# Fitting a minibinder to a DUF1871 family protein

The surface covered by the binder combined exposed hydrophobic side chains, a glycine-rich turn and several glutamates. It belonged to our target, a DUF1871 family protein from Planctomycetota. All structures and binding outcomes here were computed predictions, and none was measured experimentally.

Target sequence: MSLLSRKDYDKAIKVVTGVIHRWDPYGLLAGGAPQEEFDSEIQSLVAQIPRIDSKTDAAHAVSRIFSSAFEAETFTVKKCRDVGNGLHAALVAAGIIEA

Starting minibinder, 74 residues: QSVEEIIREFIKEFYELLRKHKKLTKKQKKQIRKMFFKFLRKLATIDNEEAAKEMASEMMKLLLEFMRELEKEQ

Predicted complex (target, then binder):
Amino acid sequence: MSLLSRKDYDKAIKVVTGVIHRWDPYGLLAGGAPQEEFDSEIQSLVAQIPRIDSKTDAAHAVSRIFSSAFEAETFTVKKCRDVGNGLHAALVAAGIIEA
Amino acid sequence: QSVEEIIREFIKEFYELLRKHKKLTKKQKKQIRKMFFKFLRKLATIDNEEAAKEMASEMMKLLLEFMRELEKEQ
């Protein structure tokens, strides 16, 4: 799906934010981090949506973006499998990408 | 005070300090976040409450010093 409109972009941001905030890596939000803590990574993930066709694509996108922002050892593709599956499922459920 | 509570206080204290250092650029905040996450991961490996508290205090001192150094470069 192409994210050419502001409405589609806002919807994607909301969906991805929900996934990342429920995941809350390192427990940062639970520990008192501001709600904007992961905004840069969320925006990068939304930009990758056109390249996400599968659960595996989603896991790779999360791994790449969070490895760049944090640490590679914590965010290997294997360690990002569950959140990647959740991201893919959420994007499908919202009609942003096709199953 | 449990190790879990020490870690939560460490996170809270870090973001309070980061918020107070308003002159930091996005690039500088990324540098500080990477250092913070390395410290957090190391802190999470400590089982002894007294050792964890001492380590958290030293780590916070280093983070504050780094924040101040980066602000001076502007």

The target's hydrophobic patch consisted of Tyr26, Leu28 and Phe70, its turn ran from Gly31 to Pro34, and Glu37, Glu41, Glu71 and Glu73 supplied negative charge. In the starting binder, helix 1 laid Ile11 and Tyr15 against the turn. Helix 2 covered the patch with Phe36, Phe37 and Leu40, and met the glutamates with Arg33 and Arg41.

Each step applied three mutations to the baseline, meaning the best design so far, so any explanation involving a single mutation is an inference.

## Step 1: Y15R, F37L, K38F

Compared with the starting baseline, these mutations were predicted to reduce affinity. Binder Tyr15 had rested on target Ala33 and Pro34 and hydrogen-bonded to Glu37, while binder Phe37 had covered the patch and Lys38 had met target Glu71. The variant could not be placed reliably, so its contacts were unknown.

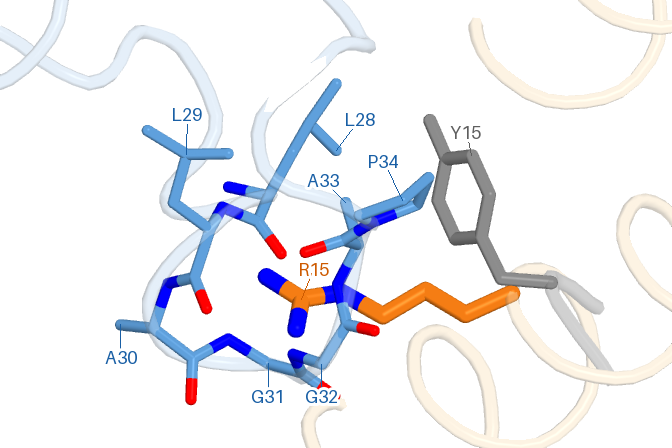
Y15R laid onto the earlier pose, with the old side chain gray, the new one orange and target residues Leu28 to Pro34 blue. Dashes in these pictures mark polar contacts in a single prediction; only those that persist from model to model count as bonds in the text.

## Step 2: R8N, Y15W, K34E

The computed outcome was a greatly destabilized complex, with no dependable pose. Binder Arg8 had only grazed target Gly31, but binder Lys34 had hydrogen-bonded to the backbone of target Ser68. Glutamate cannot donate that bond, and tryptophan lacks the hydroxyl of binder Tyr15, so either change may have hurt.

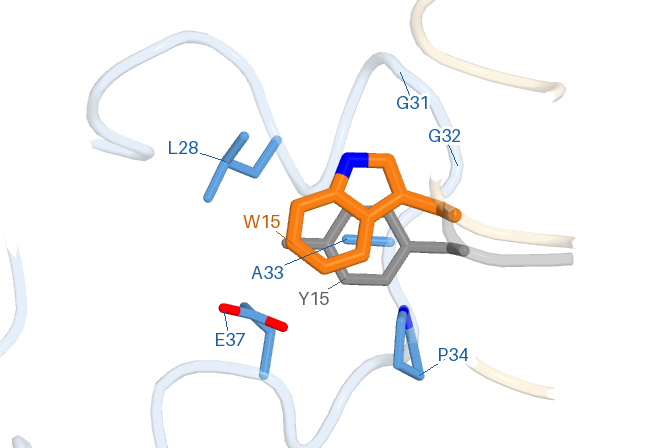
Y15W beside target Ala33, Pro34 and Glu37.

## Step 3: Y15F, R33K, K34G

This variant's predicted binding was judged worse than the baseline's, and its placement was uncertain. Binder Arg33 had formed salt bridges to target Glu37 and Glu41, which lysine's compact amine may span less well. The binder also gave up the Tyr15 hydroxyl and took on glycine, which tends to loosen helices. The starting design remained the baseline.

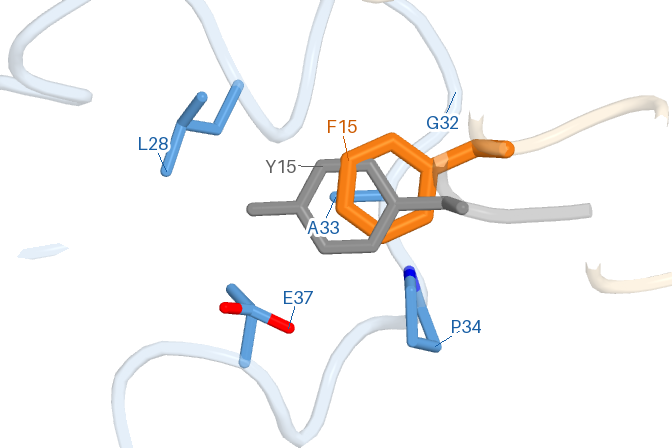
Y15F near target Ala33, Pro34 and Glu37.

## Step 4: F37I, A44R, E58A

In the model, this variant looked like a far better binder, and it became the baseline. On helix 2, Ile37 kept phenylalanine's contacts with the patch and also reached target Glu71. Binder Arg44 hydrogen-bonded to the backbone of target Tyr26, where alanine had made no lasting contact. Packing against Tyr26 passed from binder Leu40 to Arg41, while position 58 on helix 3 stayed out of contact. A closer fit and a new backbone anchor were both plausible contributors.

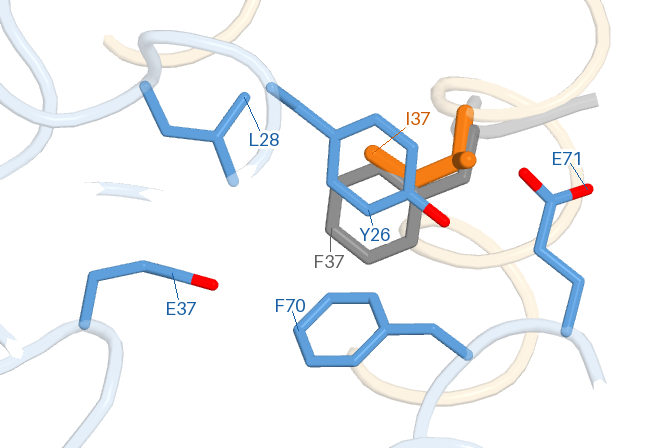
F37I among target Tyr26, Leu28, Phe70 and Glu71.

## Step 5: K12T, R33K, L40V

The prediction amounted to a large setback. Binder Thr12 gained a hydrogen bond to the backbone of target Gly31, and Val40, like leucine, only brushed the patch. Binder Lys33 kept the bridge to target Glu37 but lost Glu41 and Phe70. This suggested that arginine's broad, flat guanidinium group served both acids and the ring in a way lysine could not.

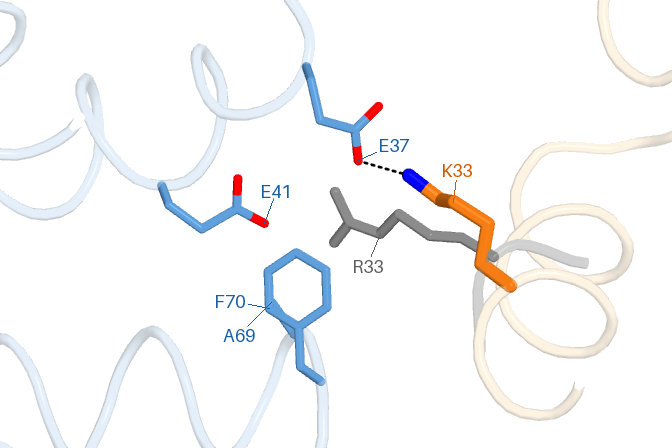
R33K facing target Glu37, Glu41 and Phe70.

## Step 6: R33E, R41Y, R44D

According to the model, these mutations likely diminished binding severely. Binder Glu33 put negative charge beside target Glu37, binder Tyr41 lost the salt bridges to target Glu71 and Glu73, and binder Asp44 lost the backbone bond. Binder Tyr15 also let go of target Glu37. Stripping these arginines from helix 2 probably turned attraction to an acidic surface into repulsion.

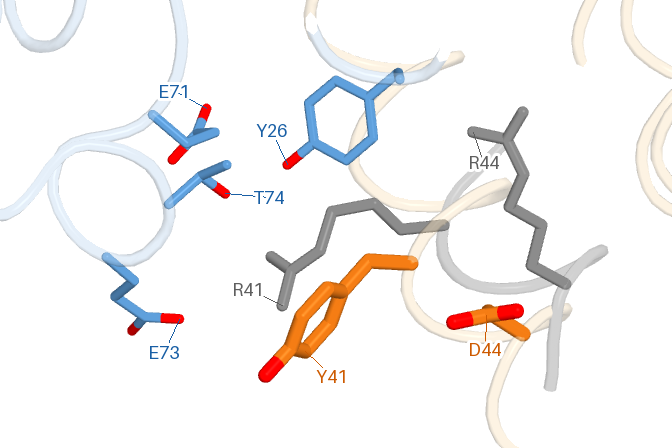
R41Y and R44D with target Tyr26, Glu71 and Glu73.

## Step 7: I7T, K42E, L64N

Relative to the baseline, this set was predicted to enhance affinity, and it was carried forward. The mutations lay on helices 1, 2 and 3, respectively, and none of these positions touched the target consistently before or after. The contacts did not explain the gain.

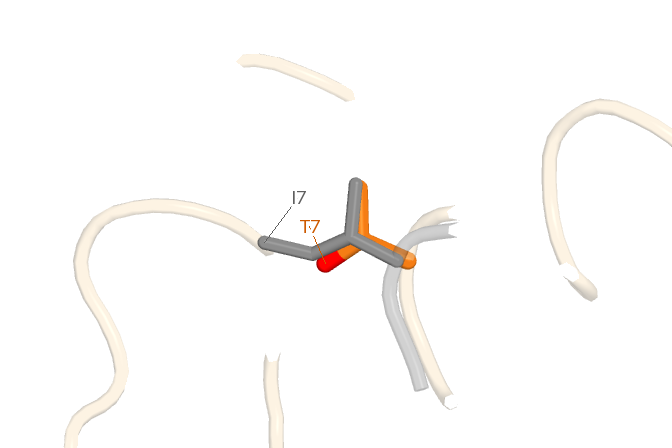
I7T, with no target residue close enough to be drawn.

## Step 8: Y15H, K30R, R44Q

The modelled result was a much less stable complex. Binder His15 still met the turn and hydrogen-bonded to target Glu37, but no longer packed against that glutamate. Binder Arg30 lost lysine's hydrogen bond to target Ser40, and Gln44 merely grazed target Tyr26. Glutamine was perhaps too short to reach the backbone as arginine had.

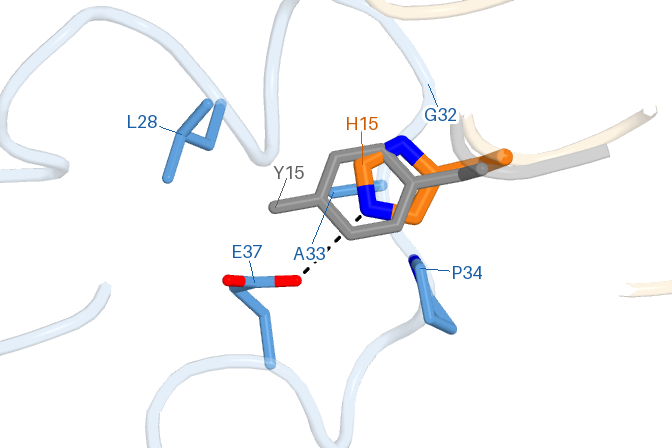
Y15H beside target Ala33, Pro34 and Glu37.

## Step 9: Y15H, I37Y, R44M

Against the baseline, computed binding was judged far worse, and no reliable arrangement emerged. Methionine could not donate the hydrogen bond that binder Arg44 had made. Tyrosine may have been too large or polar for the place Ile37 had filled on the patch, and the binder again lacked Tyr15.

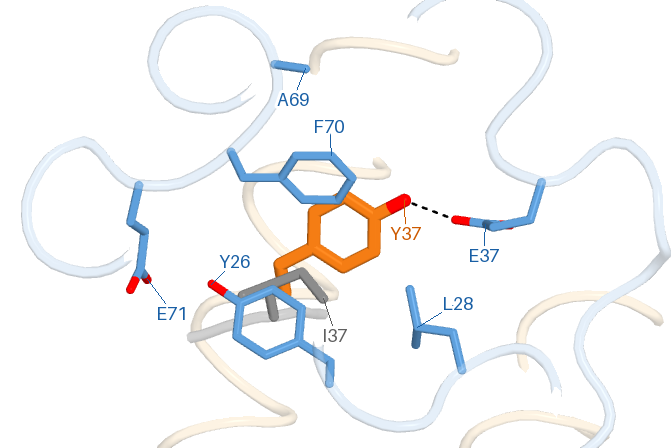
I37Y among target Tyr26, Leu28 and Phe70.

## Step 10: I11M, K12N, F36V

This variant looked like a much weaker binder in the prediction, which left its position unresolved. Binder Ile11 had rested on target Gly31, with Lys12 at the fringe, and binder Phe36 had covered target Leu28. A small valine may have left that leucine exposed, while flexible methionine may have fitted the turn less firmly.

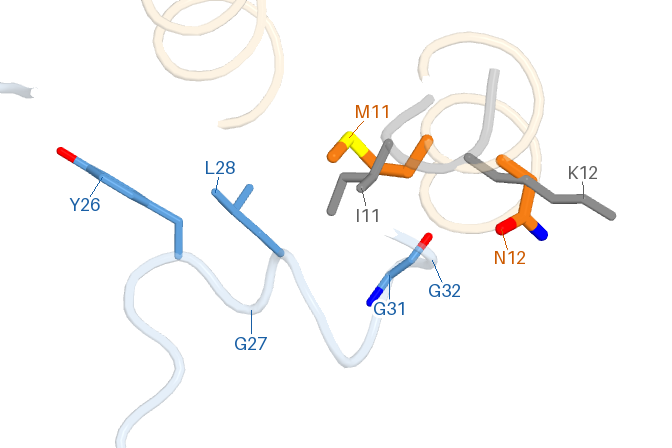
I11M and K12N near target Leu28, Gly31 and Gly32.

## Step 11: K30F, R33Q, F36I

In sum, this was a major predicted setback, without a trustworthy pose. Phenylalanine could not replace the hydrogen bond from binder Lys30 to target Ser40, and neutral glutamine could not reproduce the salt bridges of binder Arg33. The ring that had covered target Leu28 was also gone. Any of these losses could have mattered.

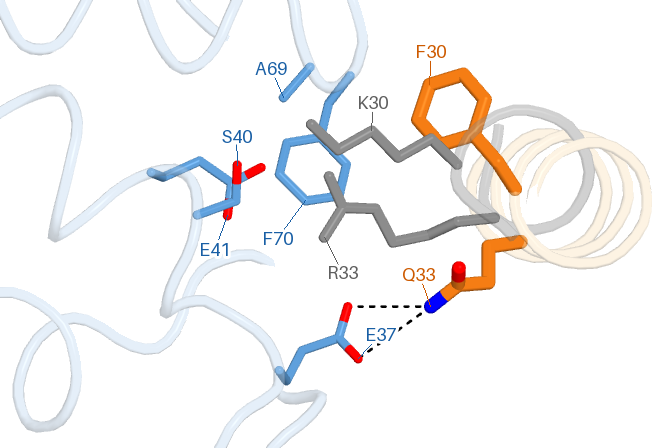
R33Q and K30F with target Glu37, Ser40, Glu41 and Phe70.

## Step 12: I11K, K34W, L40K

The model indicated that these mutations likely weakened binding greatly, and it found no convincing placement. Binder Ile11 had met target Gly31 and binder Leu40 had bordered the patch, so lysines there may have brought charge into nonpolar surroundings. Tryptophan also replaced the lysine that had bonded to the backbone of target Ser68.

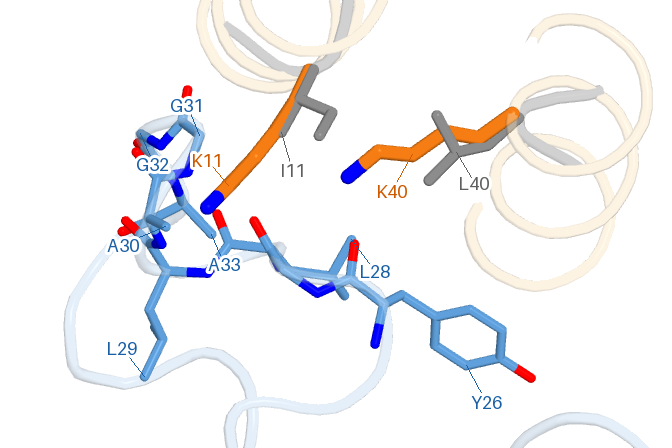
I11K and L40K laid onto the earlier pose, near target residues Tyr26 to Ala33.

## Step 13: K20E, K27E, K30Q

These mutations were predicted to roughly preserve affinity, and the baseline was kept. Binder positions 20 and 27 stayed clear of the target, which probably explained why charge reversal was tolerated. Binder Gln30 only skimmed target Ser40 and Ala69, suggesting that lysine's hydrogen bond to Ser40 was dispensable.

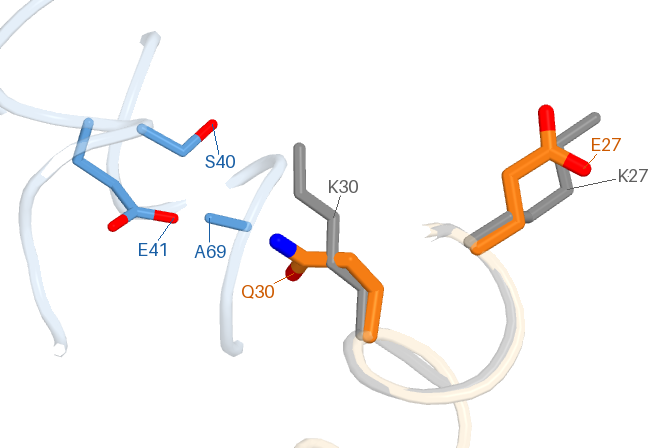
K30Q and K27E with target Ser40, Glu41 and Ala69.

## Step 14: Y15L, K34R, R44A

The predicted outcome was strong destabilization of the complex. The binder shifted, with Leu15 settling on target Leu28 and Gly31, away from tyrosine's former partners. Binder Arg34 took up target Glu37, Glu41 and Phe70, while binder Arg33 lost its bridge to Glu41 and Ala44 offered no anchor. The adjacent arginines may have competed for one acidic site.

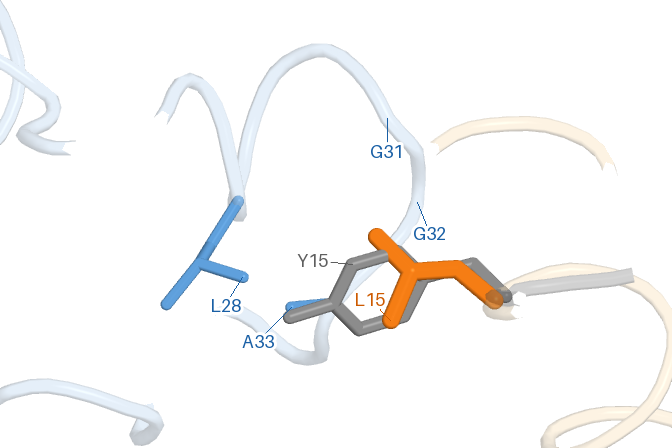
Y15L near target Leu28 and Gly31, with the old binder laid onto the new pose.

## Step 15: I11L, I37V, R41E

Modelled binding was judged better, and this variant became the baseline. Binder Leu11 reached target Leu28 as well as Gly31, and binder Val37 held the whole patch while releasing target Glu71. Binder Glu41 still lay against target Tyr26 but gave up arginine's salt bridges to Glu71 and Glu73.

Elsewhere, binder Tyr15 gained target Gly32, and binder Lys34 traded its backbone bond for packing against target Phe70 and Glu71. The smaller valine may have allowed closer seating that outweighed the lost bridges.

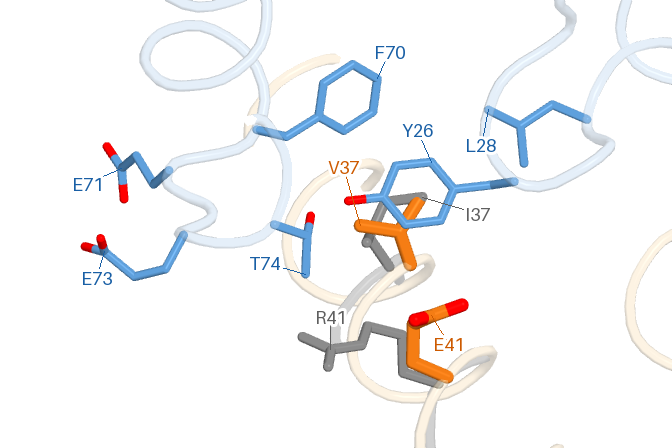
I37V and R41E with target Tyr26, Leu28, Phe70, Glu71 and Glu73.

## Step 16: Y15R, K34R, L40Y

As modelled, this variant looked like a far poorer binder than the baseline. The pose moved, bringing binder Arg15 to target Gly27 and Gly31 and costing binder Leu11 its packing, although Tyr40 met target Tyr26. As in step 14, binder Arg34 claimed target Glu37 and Glu41. Both shifted variants also lacked Tyr15, so the two possible causes could not be separated.

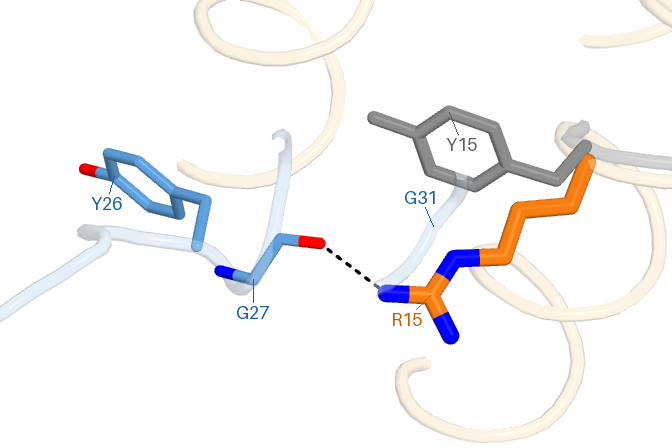
Y15R near target Tyr26, Gly27 and Gly31, with the old binder laid onto the new pose.

## Step 17: K20Q, K30Q, V37I

The computed verdict was a large setback. Binder Gln20 made no lasting contact, Gln30 kept the bond to target Ser40, and Ile37 met the same patch residues as valine. Binder Tyr15 did lose target Gly32. Isoleucine's extra carbon may have disturbed the seating, but the contacts hardly explained so large a drop.

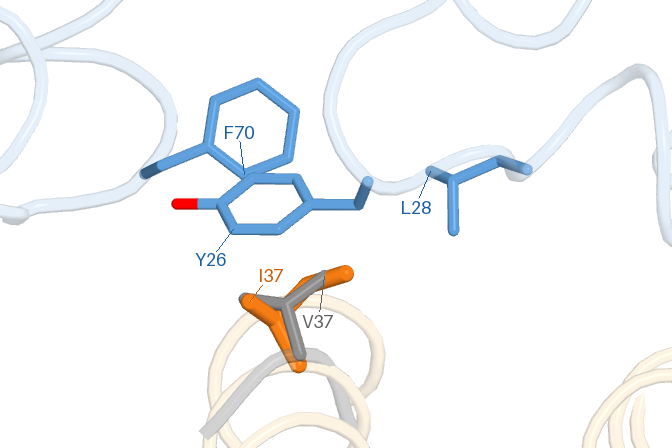
V37I against target Tyr26, Leu28 and Phe70.

## Step 18: R8A, L11I, Q74N

By the model's account, these mutations likely had little effect on binding, and they were not kept. Binder positions 8 and 74 lay outside the interface. Binder Ile11 retained target Gly31, but both it and Val37 lost target Leu28. This tolerance suggested that I11L had not been the main source of the gain in step 15.

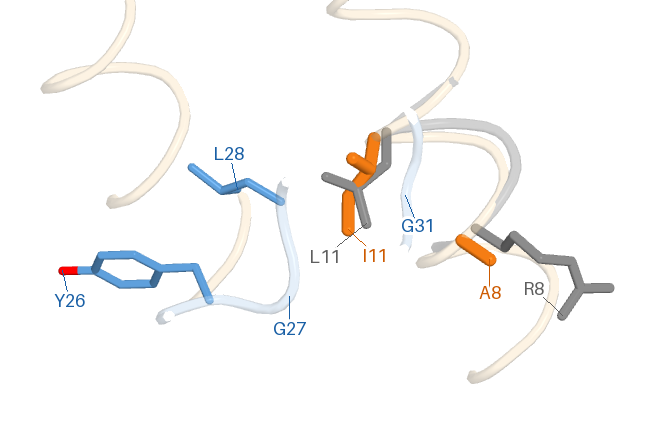
L11I and R8A near target Leu28 and Gly31.

## Step 19: K30Q, V37I, E41K

Compared with the baseline, this set was predicted to reduce affinity and was not adopted. Binder Lys41 restored the salt bridges to target Glu71 and Glu73, binder Ile37 kept the patch, and Gln30 only brushed target Ser40. However, binder Tyr15 lost target Gly32, and binder Lys34 moved from target Phe70 and Glu71 to Ser68 and Ala69. With step 17, this hinted at a preference for valine at binder position 37, although both variants also carried K30Q.

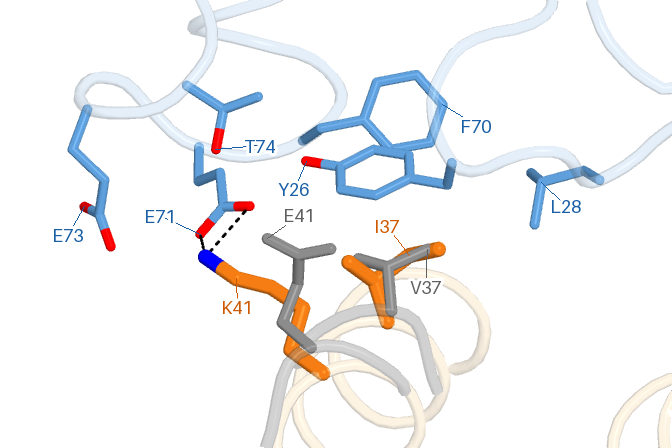
V37I and E41K with target Tyr26, Phe70, Glu71 and Glu73.

## The overall best design

The best design came from step 15 and was predicted to bind far better than the start. It carried I7T, I11L, F37V, R41E, K42E, A44R, E58A and L64N.

Final sequence: QSVEEITREFLKEFYELLRKHKKLTKKQKKQIRKMFVKFLEELRTIDNEEAAKEMASAMMKLLNEFMRELEKEQ

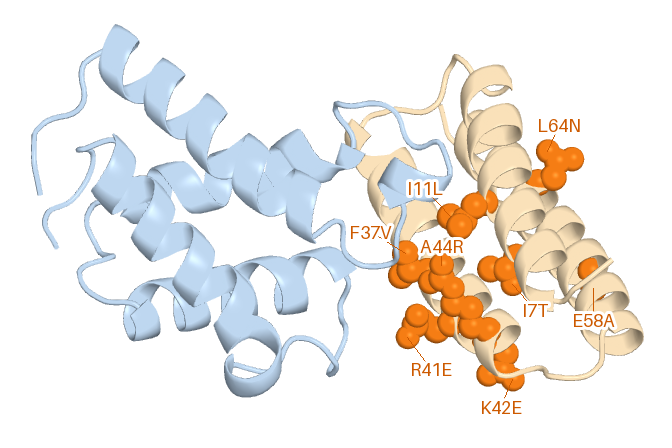
The final complex, with the target pale blue, the binder pale orange and side chains that differ from the start as orange spheres.

## What this target wanted from a binder

The predictions favored a compact, beta-branched hydrophobic residue at binder position 37, apparently valine above all, against target Tyr26, Leu28 and Phe70. Binder Phe36 added cover for Leu28, and either leucine or isoleucine served at position 11 against target Gly31.

Around that core, they favored binder Tyr15 lying on the turn and bonding to target Glu37, binder Arg33 bridging target Glu37 and Glu41, and binder Arg44 reaching the backbone of target Tyr26. Lysine was preferred at binder position 34. Every variant that replaced one of these fared worse, though always alongside other mutations. The hydrogen bond from binder position 30 and the salt bridges from position 41 appeared optional.

The predictions argued against an acid at binder position 33 or 44, arginine at 34, tyrosine at 37, and lysines at 11 and 40. On this acidic surface, positive charge seemed to help only where it was well placed and left the hydrophobic fit intact.